# Mutating a minibinder against the CPSF30 YTH domain

The target is the YTH domain of the 30-kDa cleavage and polyadenylation specificity factor (CPSF30) from Arabidopsis thaliana.

Target sequence: NRYFVVKSNNRENFELSVQQGVWATQRSNEAKLNEAFDSVENVILIFSVNRTRHFQGCAKMTSRIGGYIGGGNWKHEHGTAQYGRNFSVKWLKLCELSFHKTRNLRNPYNENLPVKISRDCQELEPSVGEQLASLL

Starting binder, 82 residues: SREIERKLEELKRDVVKFAFKTLPKQDAQDIYNILFNQDPEPEEILEVLQVQKRKAKEEYKPQWQDFIDRIKEIIKMVKESQ

In silico complex, binder last:
Amino acid sequence: NRYFVVKSNNRENFELSVQQGVWATQRSNEAKLNEAFDSVENVILIFSVNRTRHFQGCAKMTSRIGGYIGGGNWKHEHGTAQYGRNFSVKWLKLCELSFHKTRNLRNPYNENLPVKISRDCQELEPSVGEQLASLL
Amino acid sequence: SREIERKLEELKRDVVKFAFKTLPKQDAQDIYNILFNQDPEPEEILEVLQVQKRKAKEEYKPQWQDFIDRIKEIIKMVKESQ
């Protein structure tokens, strides 16, 4: 498995993803996710809605980014980059996991910073990703 | 407190301004998103700044140390206000 922290700009887009089984990230993240999708059976996206200080769940990436997939009428926040293309996801877990409960998990792929301090589409070292997912 | 929030905002703005002048655009954007979109605690800001200093070219380390000193002062002010 490969694990990525994914940030949602707002709760509305997170909920839309759960309802429709789609997601979209910035264009700059698309190549990284596609490389991961091609390399392993399971690419797991661990979601946090910005400004909530919680993780809200995880989904499996189920398609490459680049095909045409409808849905995802995403709400755009002022000052944020435009969304790239939709890809399909299968939601595995839904929760509200406080960042406080993750305080002891640190990501070697991100200078050993706590997992809660991650940019959108930050990859987690696999054992850390598995531990974070197990807390959800 | 009003003074703590003012100092914190000023520090974040100064860090982001310096990052956009001295780092690749994506790295500076990542710092901006952490500081302004992820609501970090002062202690978490300190850790981010320490990472930036460790990675920085030697000529830039003094400026990153100055940012570190400033967040440490803010952390002290927060503890004293409790």
């Amino acid at each position: 498995n490969r694990y990525f922290v994914v940030k949602s700009n707002n709760r509305e887009n997170f909920e839309l993803s759960v309802q429709q089984g789609v997601w979209a990230t910035q264009r700059s993240n698309e190549a990284k996710l596609n490389e991961a999708f091609d390399s392993v059976e399971n690419v797991i996206l661990i979601f946090s809605v910005n400004r909530t200080r919680h993780f809200q769940g995880c989904a499996k990436m189920t398609s490459r980014i680049g095909g045409y997939i409808g849905g995802g009428n995403w709400k755009h926040e002022h000052g944020t980059a435009q969304y790239g293309r939709n890809f399909s996801v299968k939601w595995l877990k839904l929760c509200e996991l406080s960042f406080h409960k993750t305080r002891n998990l640190r990501n070697p792929y991100n200078e050993n910073l706590p997992v809660k301090i991650s940019r959108d589409c930050q990859e987690l070292e696999p054992s850390v990703g598995e531990q974070l997912a197990s807390l959800l | 407190s009003r003074e703590i929030e003012r100092k914190l905002e000023e520090l974040k703005r100064d860090v982001v301004k310096f990052a956009f002048k001295t780092l690749p655009k994506q790295d500076a954007q990542d710092i901006y998103n952490i500081l302004f979109n992820q609501d970090p605690e002062p202690e978490e800001i300190l850790e981010v700044l320490q990472v930036q200093k460790r990675k920085a070219k030697e000529e830039y380390k003094p400026q990153w140390q100055d940012f570190i000193d400033r967040i440490k002062e803010i952390i002290k002010m927060v503890k004293e206000s409790q």

The site consists mostly of loops and is rich in positive charge, including target K7, R51, R53, R106, K116 and R119. Target F99, L113, P114 and I117 supply nonpolar surface, while E111 and D120 are acidic. The starting binder, the first baseline, meets this site with helix 2, helix 3 and the loop between them. All structures and binding outcomes here are predictions from modeled interfaces, not measurements.

## K55R

K55R, in binder helix 3, is predicted to be neutral and is not kept. Lysine rests against target E111, whereas arginine forms a salt bridge with it but also approaches target R119. Attraction and repulsion may cancel.

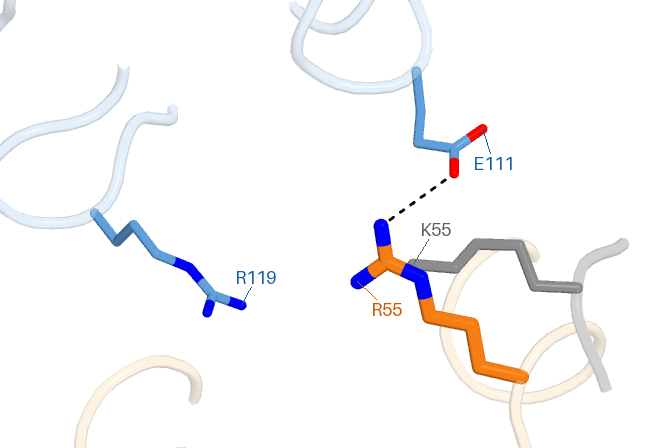
K55R with target E111 and R119, showing the old side chain in gray, the new one in orange and target residues in blue. Dashes in these pictures mark polar contacts in a single prediction; the text counts only contacts that most of the models share.

## P40D and V48M

P40D in the binder's loop, paired with V48M in helix 3, is computed to be unfavorable. The original proline grazes target R53, and the valine grazes target L113 and I117. The variant cannot be placed reliably on the target, so contacts do not reveal which mutation is responsible. Both are dropped.

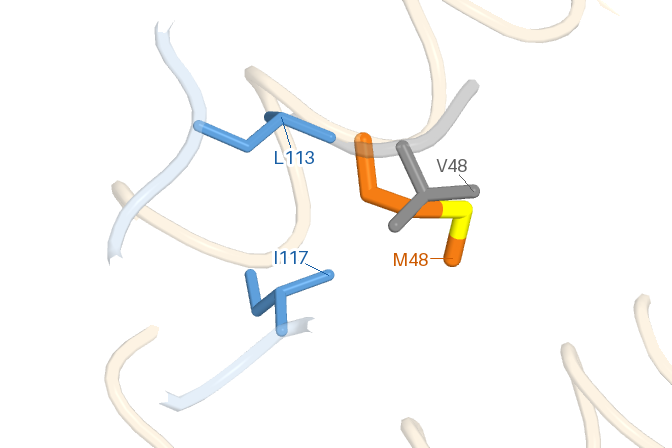
V48M with target L113 and I117.

## A56S

A56S, in the loop after binder helix 3, is expected to leave affinity about unchanged. Neither side chain holds a contact with the target. Binder F36 gains a backbone hydrogen bond to target R51 without evident benefit, and the baseline stands.

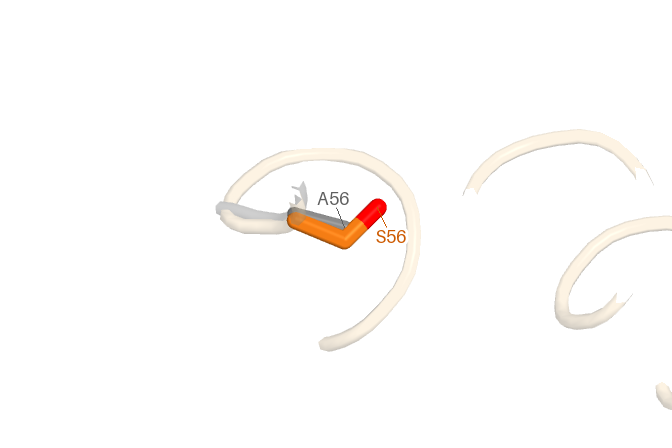
A56S, with no target residue near enough to draw.

## E44M and V48G

E44M and V48G, both in binder helix 3, are predicted to destabilize the complex greatly. In the baseline, binder E44 forms salt bridges with target R53 and K116 and lies against K116 and I117. Methionine cannot pair with those charges, while glycine removes a nonpolar side chain and may loosen the helix. No dependable bound structure emerges to support either explanation, and the pair is discarded.

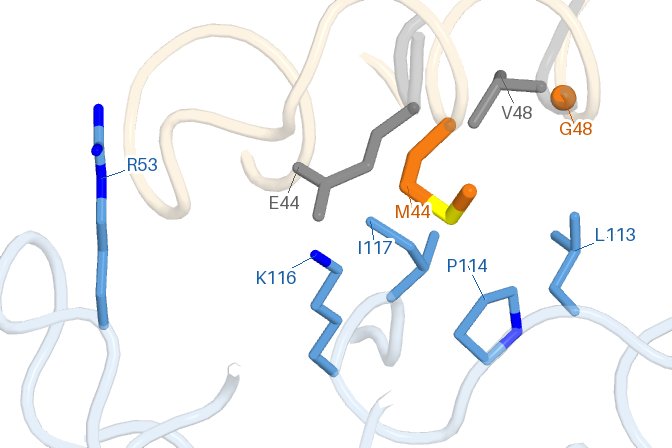
E44M and V48G with target R53, L113, P114, K116 and I117.

## Q38S

The loop mutation Q38S is predicted to boost binding substantially and becomes the baseline. Glutamine hydrogen-bonds to the backbone of target S118; serine instead bonds to target K7 and the backbone of K116. The shorter side chain may let the loop settle against the target with less flexibility to lose.

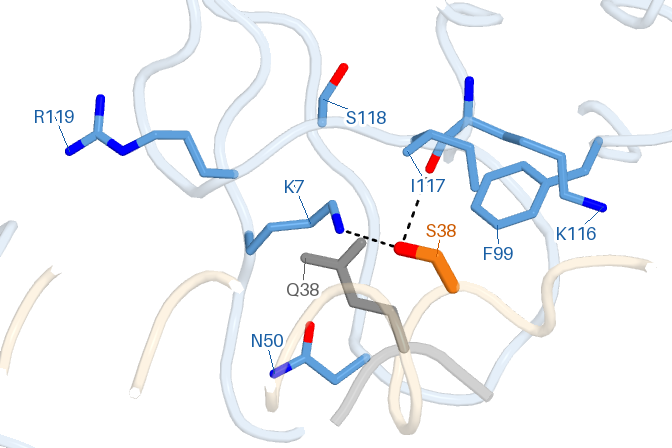
Q38S with nearby target residues including K7, K116 and S118.

## V51I

On the S38 baseline, V51I in helix 3 is predicted to be neutral. Isoleucine keeps valine's contact with target E111 and also reaches L113. Elsewhere, binder Y32 and K55 gain polar contacts, but binder E44 stops packing against target K116, perhaps offsetting them. Valine stays.

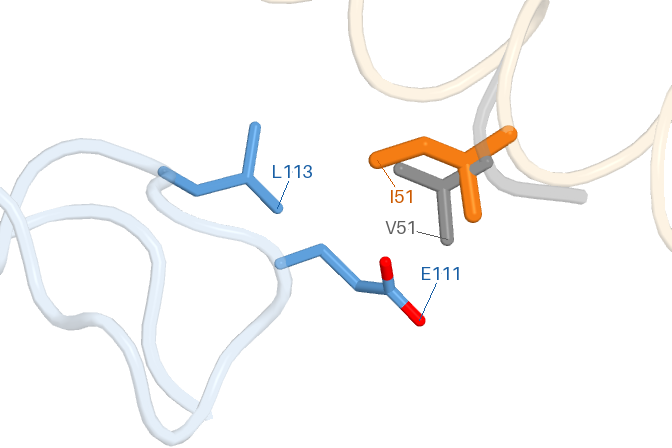
V51I with target E111 and L113.

## D39S

D39S, in the binder's loop, is expected to enhance affinity and joins the baseline. Serine gives up aspartate's salt bridge with target R53, yet still lies against that arginine and keeps the backbone hydrogen bond to target K116. The contacts alone do not explain the gain. Possibly, stripping water from a carboxylate here costs more than the salt bridge returns.

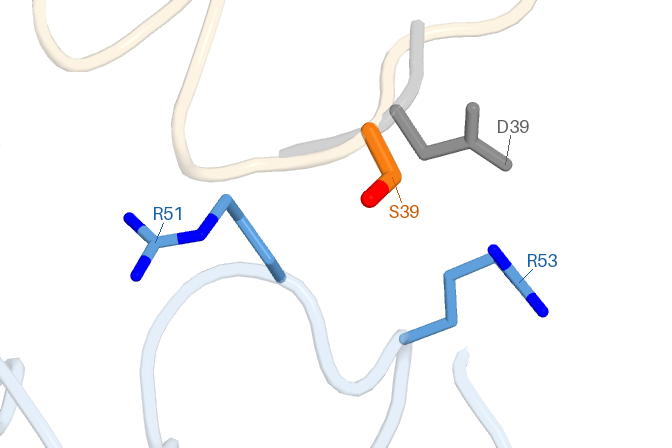
D39S with target R51 and R53.

## K55T

K55T is computed to be slightly unfavorable and is set aside. In this baseline the helix 3 lysine only brushes target E111, and threonine makes no lasting contact. Since arginine is tolerated here, a long, positive side chain may help a little; threonine also suits helices less well.

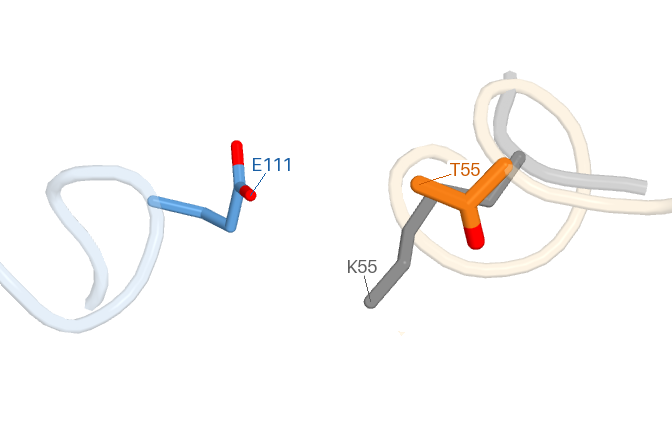
K55T with target E111.

## I31L, Q52V, Y60D and D69N

Together, I31L in helix 2, Q52V in helix 3, and Y60D and D69N in helix 4 are predicted to be slightly beneficial. All four are carried forward. None of these positions steadily touches the target before or after. Binder K55 gains a salt bridge with target E111, while binder S38 loses its bond to the target K116 backbone. The benefit is presumably indirect and cannot be assigned to one mutation.

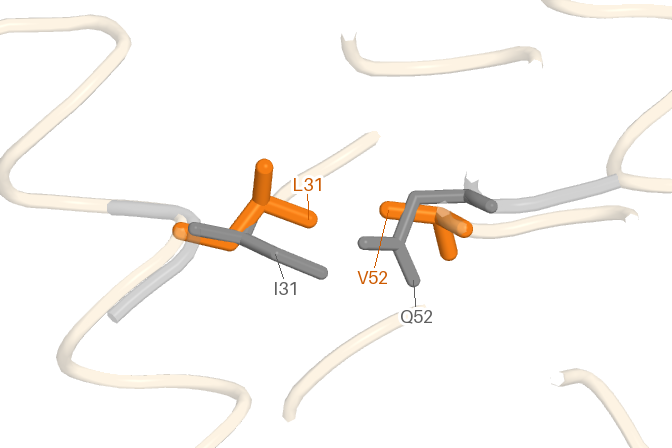
I31L and Q52V, with no target residue near enough to draw.

## S39D and V51I

Combining S39D with V51I is predicted to diminish binding sharply, so the baseline holds. Isoleucine touches target E111 and L113, as valine does. Aspartate recovers its salt bridge with target R53, but binder E41 loses its own bridge to that arginine, and binder N37 loses a backbone hydrogen bond with target R51. The earlier single mutations point toward aspartate as the likelier cause, perhaps because neighboring acids compete for one arginine.

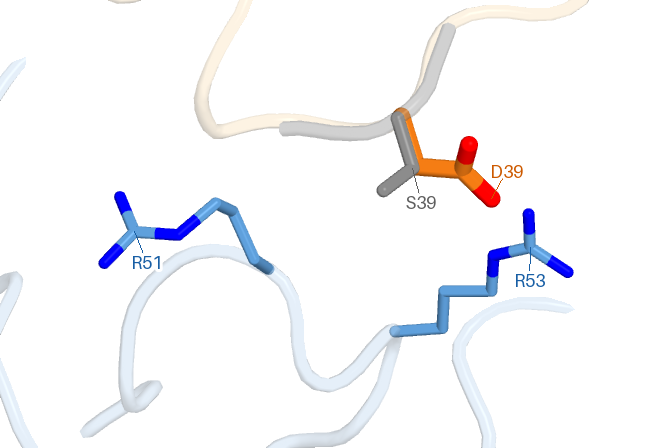
S39D with target R51 and R53.

## Q26L

Q26L, in binder helix 2, is predicted to be deleterious and is not kept. The glutamine lightly touches the target's own Q26, along with S28 and R119, whereas leucine finds no stable partner. A polar side chain may suit this edge better, though the contacts say little, since two hydrogen bonds are gained elsewhere.

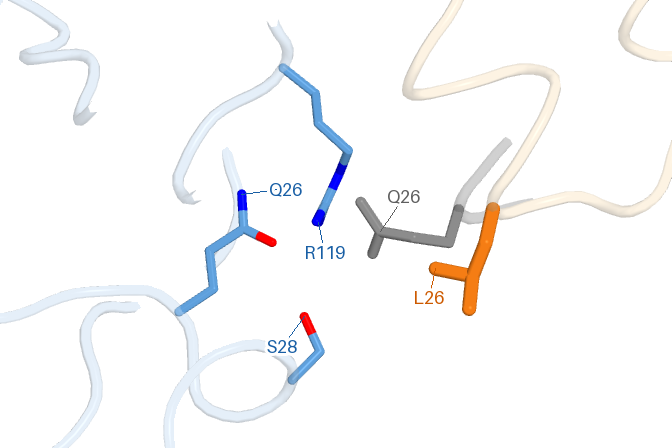
Binder Q26L with target Q26, S28 and R119.

## V51Y

V51Y is expected to reduce affinity greatly and is rejected. Valine sits against target E111 and L113, but tyrosine retains only E111. Despite new hydrogen bonds elsewhere, the salt bridges from binder E41 to target R53 and from binder K55 to target E111 disappear. The ring may be too bulky for a spot that accepts valine and isoleucine.

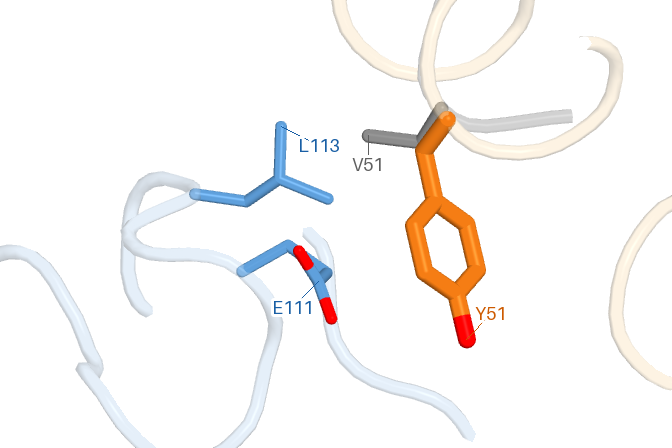
V51Y with target E111 and L113.

## S38I

The loop mutation S38I is predicted to be neutral, leaving the baseline as it is. Isoleucine trades serine's hydrogen bond to target K7 for packing against F99 and K116 and a backbone hydrogen bond to R53. Neighboring binder N37 loses its hydrogen bonds to target R51, so added packing may simply balance lost polar contacts.

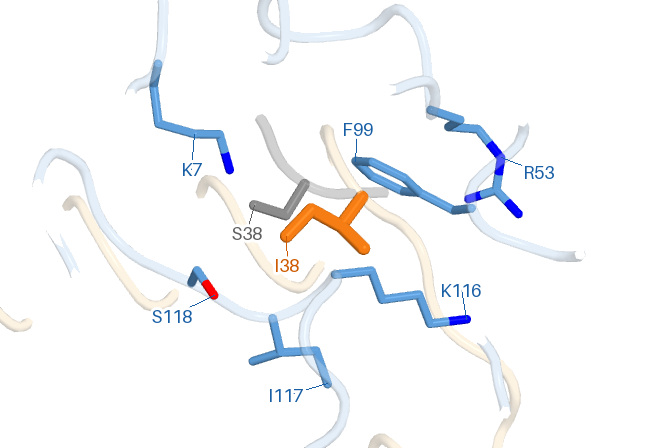
S38I with nearby target residues including K7, R53, F99 and K116.

## V15T, N37Y, S39G and W64F

The combination of V15T, N37Y, S39G and W64F is predicted to destabilize the complex and is dropped. Binder positions 15 and 64, in helices 1 and 4, make no persistent target contact. At position 37 in helix 2, tyrosine still touches target N50 and bonds to R51, but the backbone-to-backbone bond with R51 is gone. Glycine keeps the backbone bond to target K116 while losing serine's packing on R53. Either loss could matter, as could changes within the binder's fold.

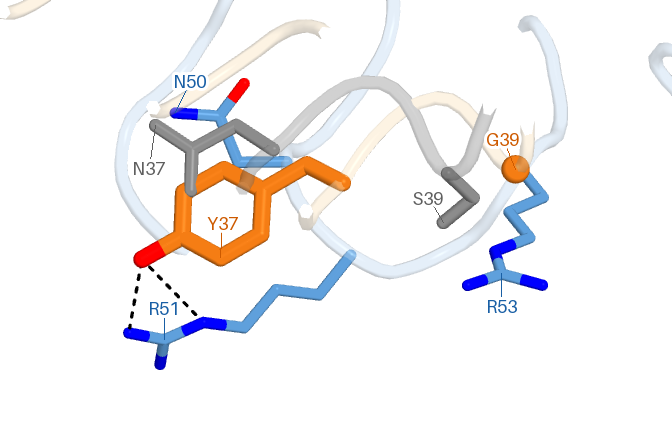
N37Y and S39G with target N50, R51 and R53.

## S38Y and V51I

S38Y with V51I is computed to be favorable, and both are kept. Tyrosine replaces serine's hydrogen bond to target K7 with broad packing across K7, I117, S118 and R119. Isoleucine preserves valine's contacts with target E111 and L113. Binder E44 exchanges packing on target I117 for P114. The ring plausibly drives the gain, given the earlier neutral result for V51I, but no variant tests it alone.

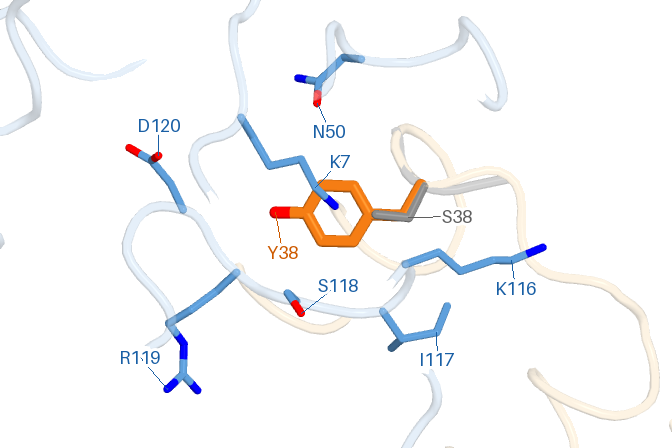
S38Y with nearby target residues including K7, I117, S118 and R119.

## The resulting design

The best design carries I31L, Q38Y, D39S, V51I, Q52V, Y60D and D69N. It is predicted to bind far better than the starting binder, with a confidently modeled interface.

Final sequence: SREIERKLEELKRDVVKFAFKTLPKQDAQDLYNILFNYSPEPEEILEVLQIVKRKAKEEDKPQWQDFINRIKEIIKMVKESQ

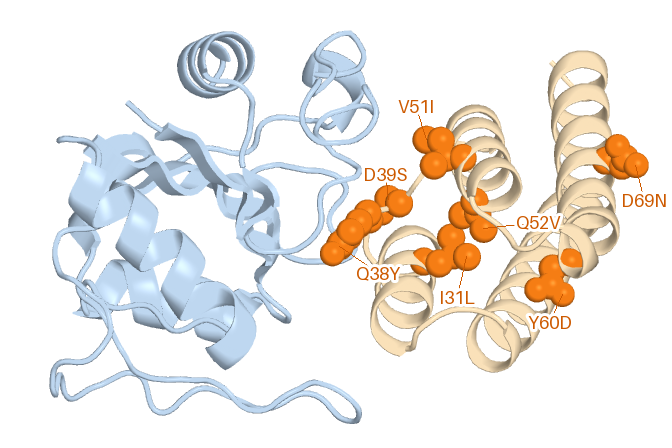
The final complex, with the target in pale blue, the binder in pale orange and side chains that differ from the start as orange spheres.

## What this target wants

The predictions favor a close fit around binder positions 37 to 39. Asparagine at 37 hydrogen-bonds to target R51. At 38, serine beats glutamine, isoleucine matches serine, and tyrosine does best when accompanied by I51. At 39, serine is preferred to aspartate, so a basic site does not reward every added acid.

Along the helices, the favored design pairs binder D30, E44 and E47 with target R119, K116 and R106, respectively, and binder R54 and K55 with target E111. Aliphatic side chains at binder 34, 48 and 51 cover target I117 and L113, with valine or isoleucine suiting 51.

The predictions argue against tyrosine at binder 51, leucine at 26 and, mildly, threonine at 55. They also disfavor P40D with V48M and especially E44M with V48G, although the individual contributions within those pairs remain unresolved.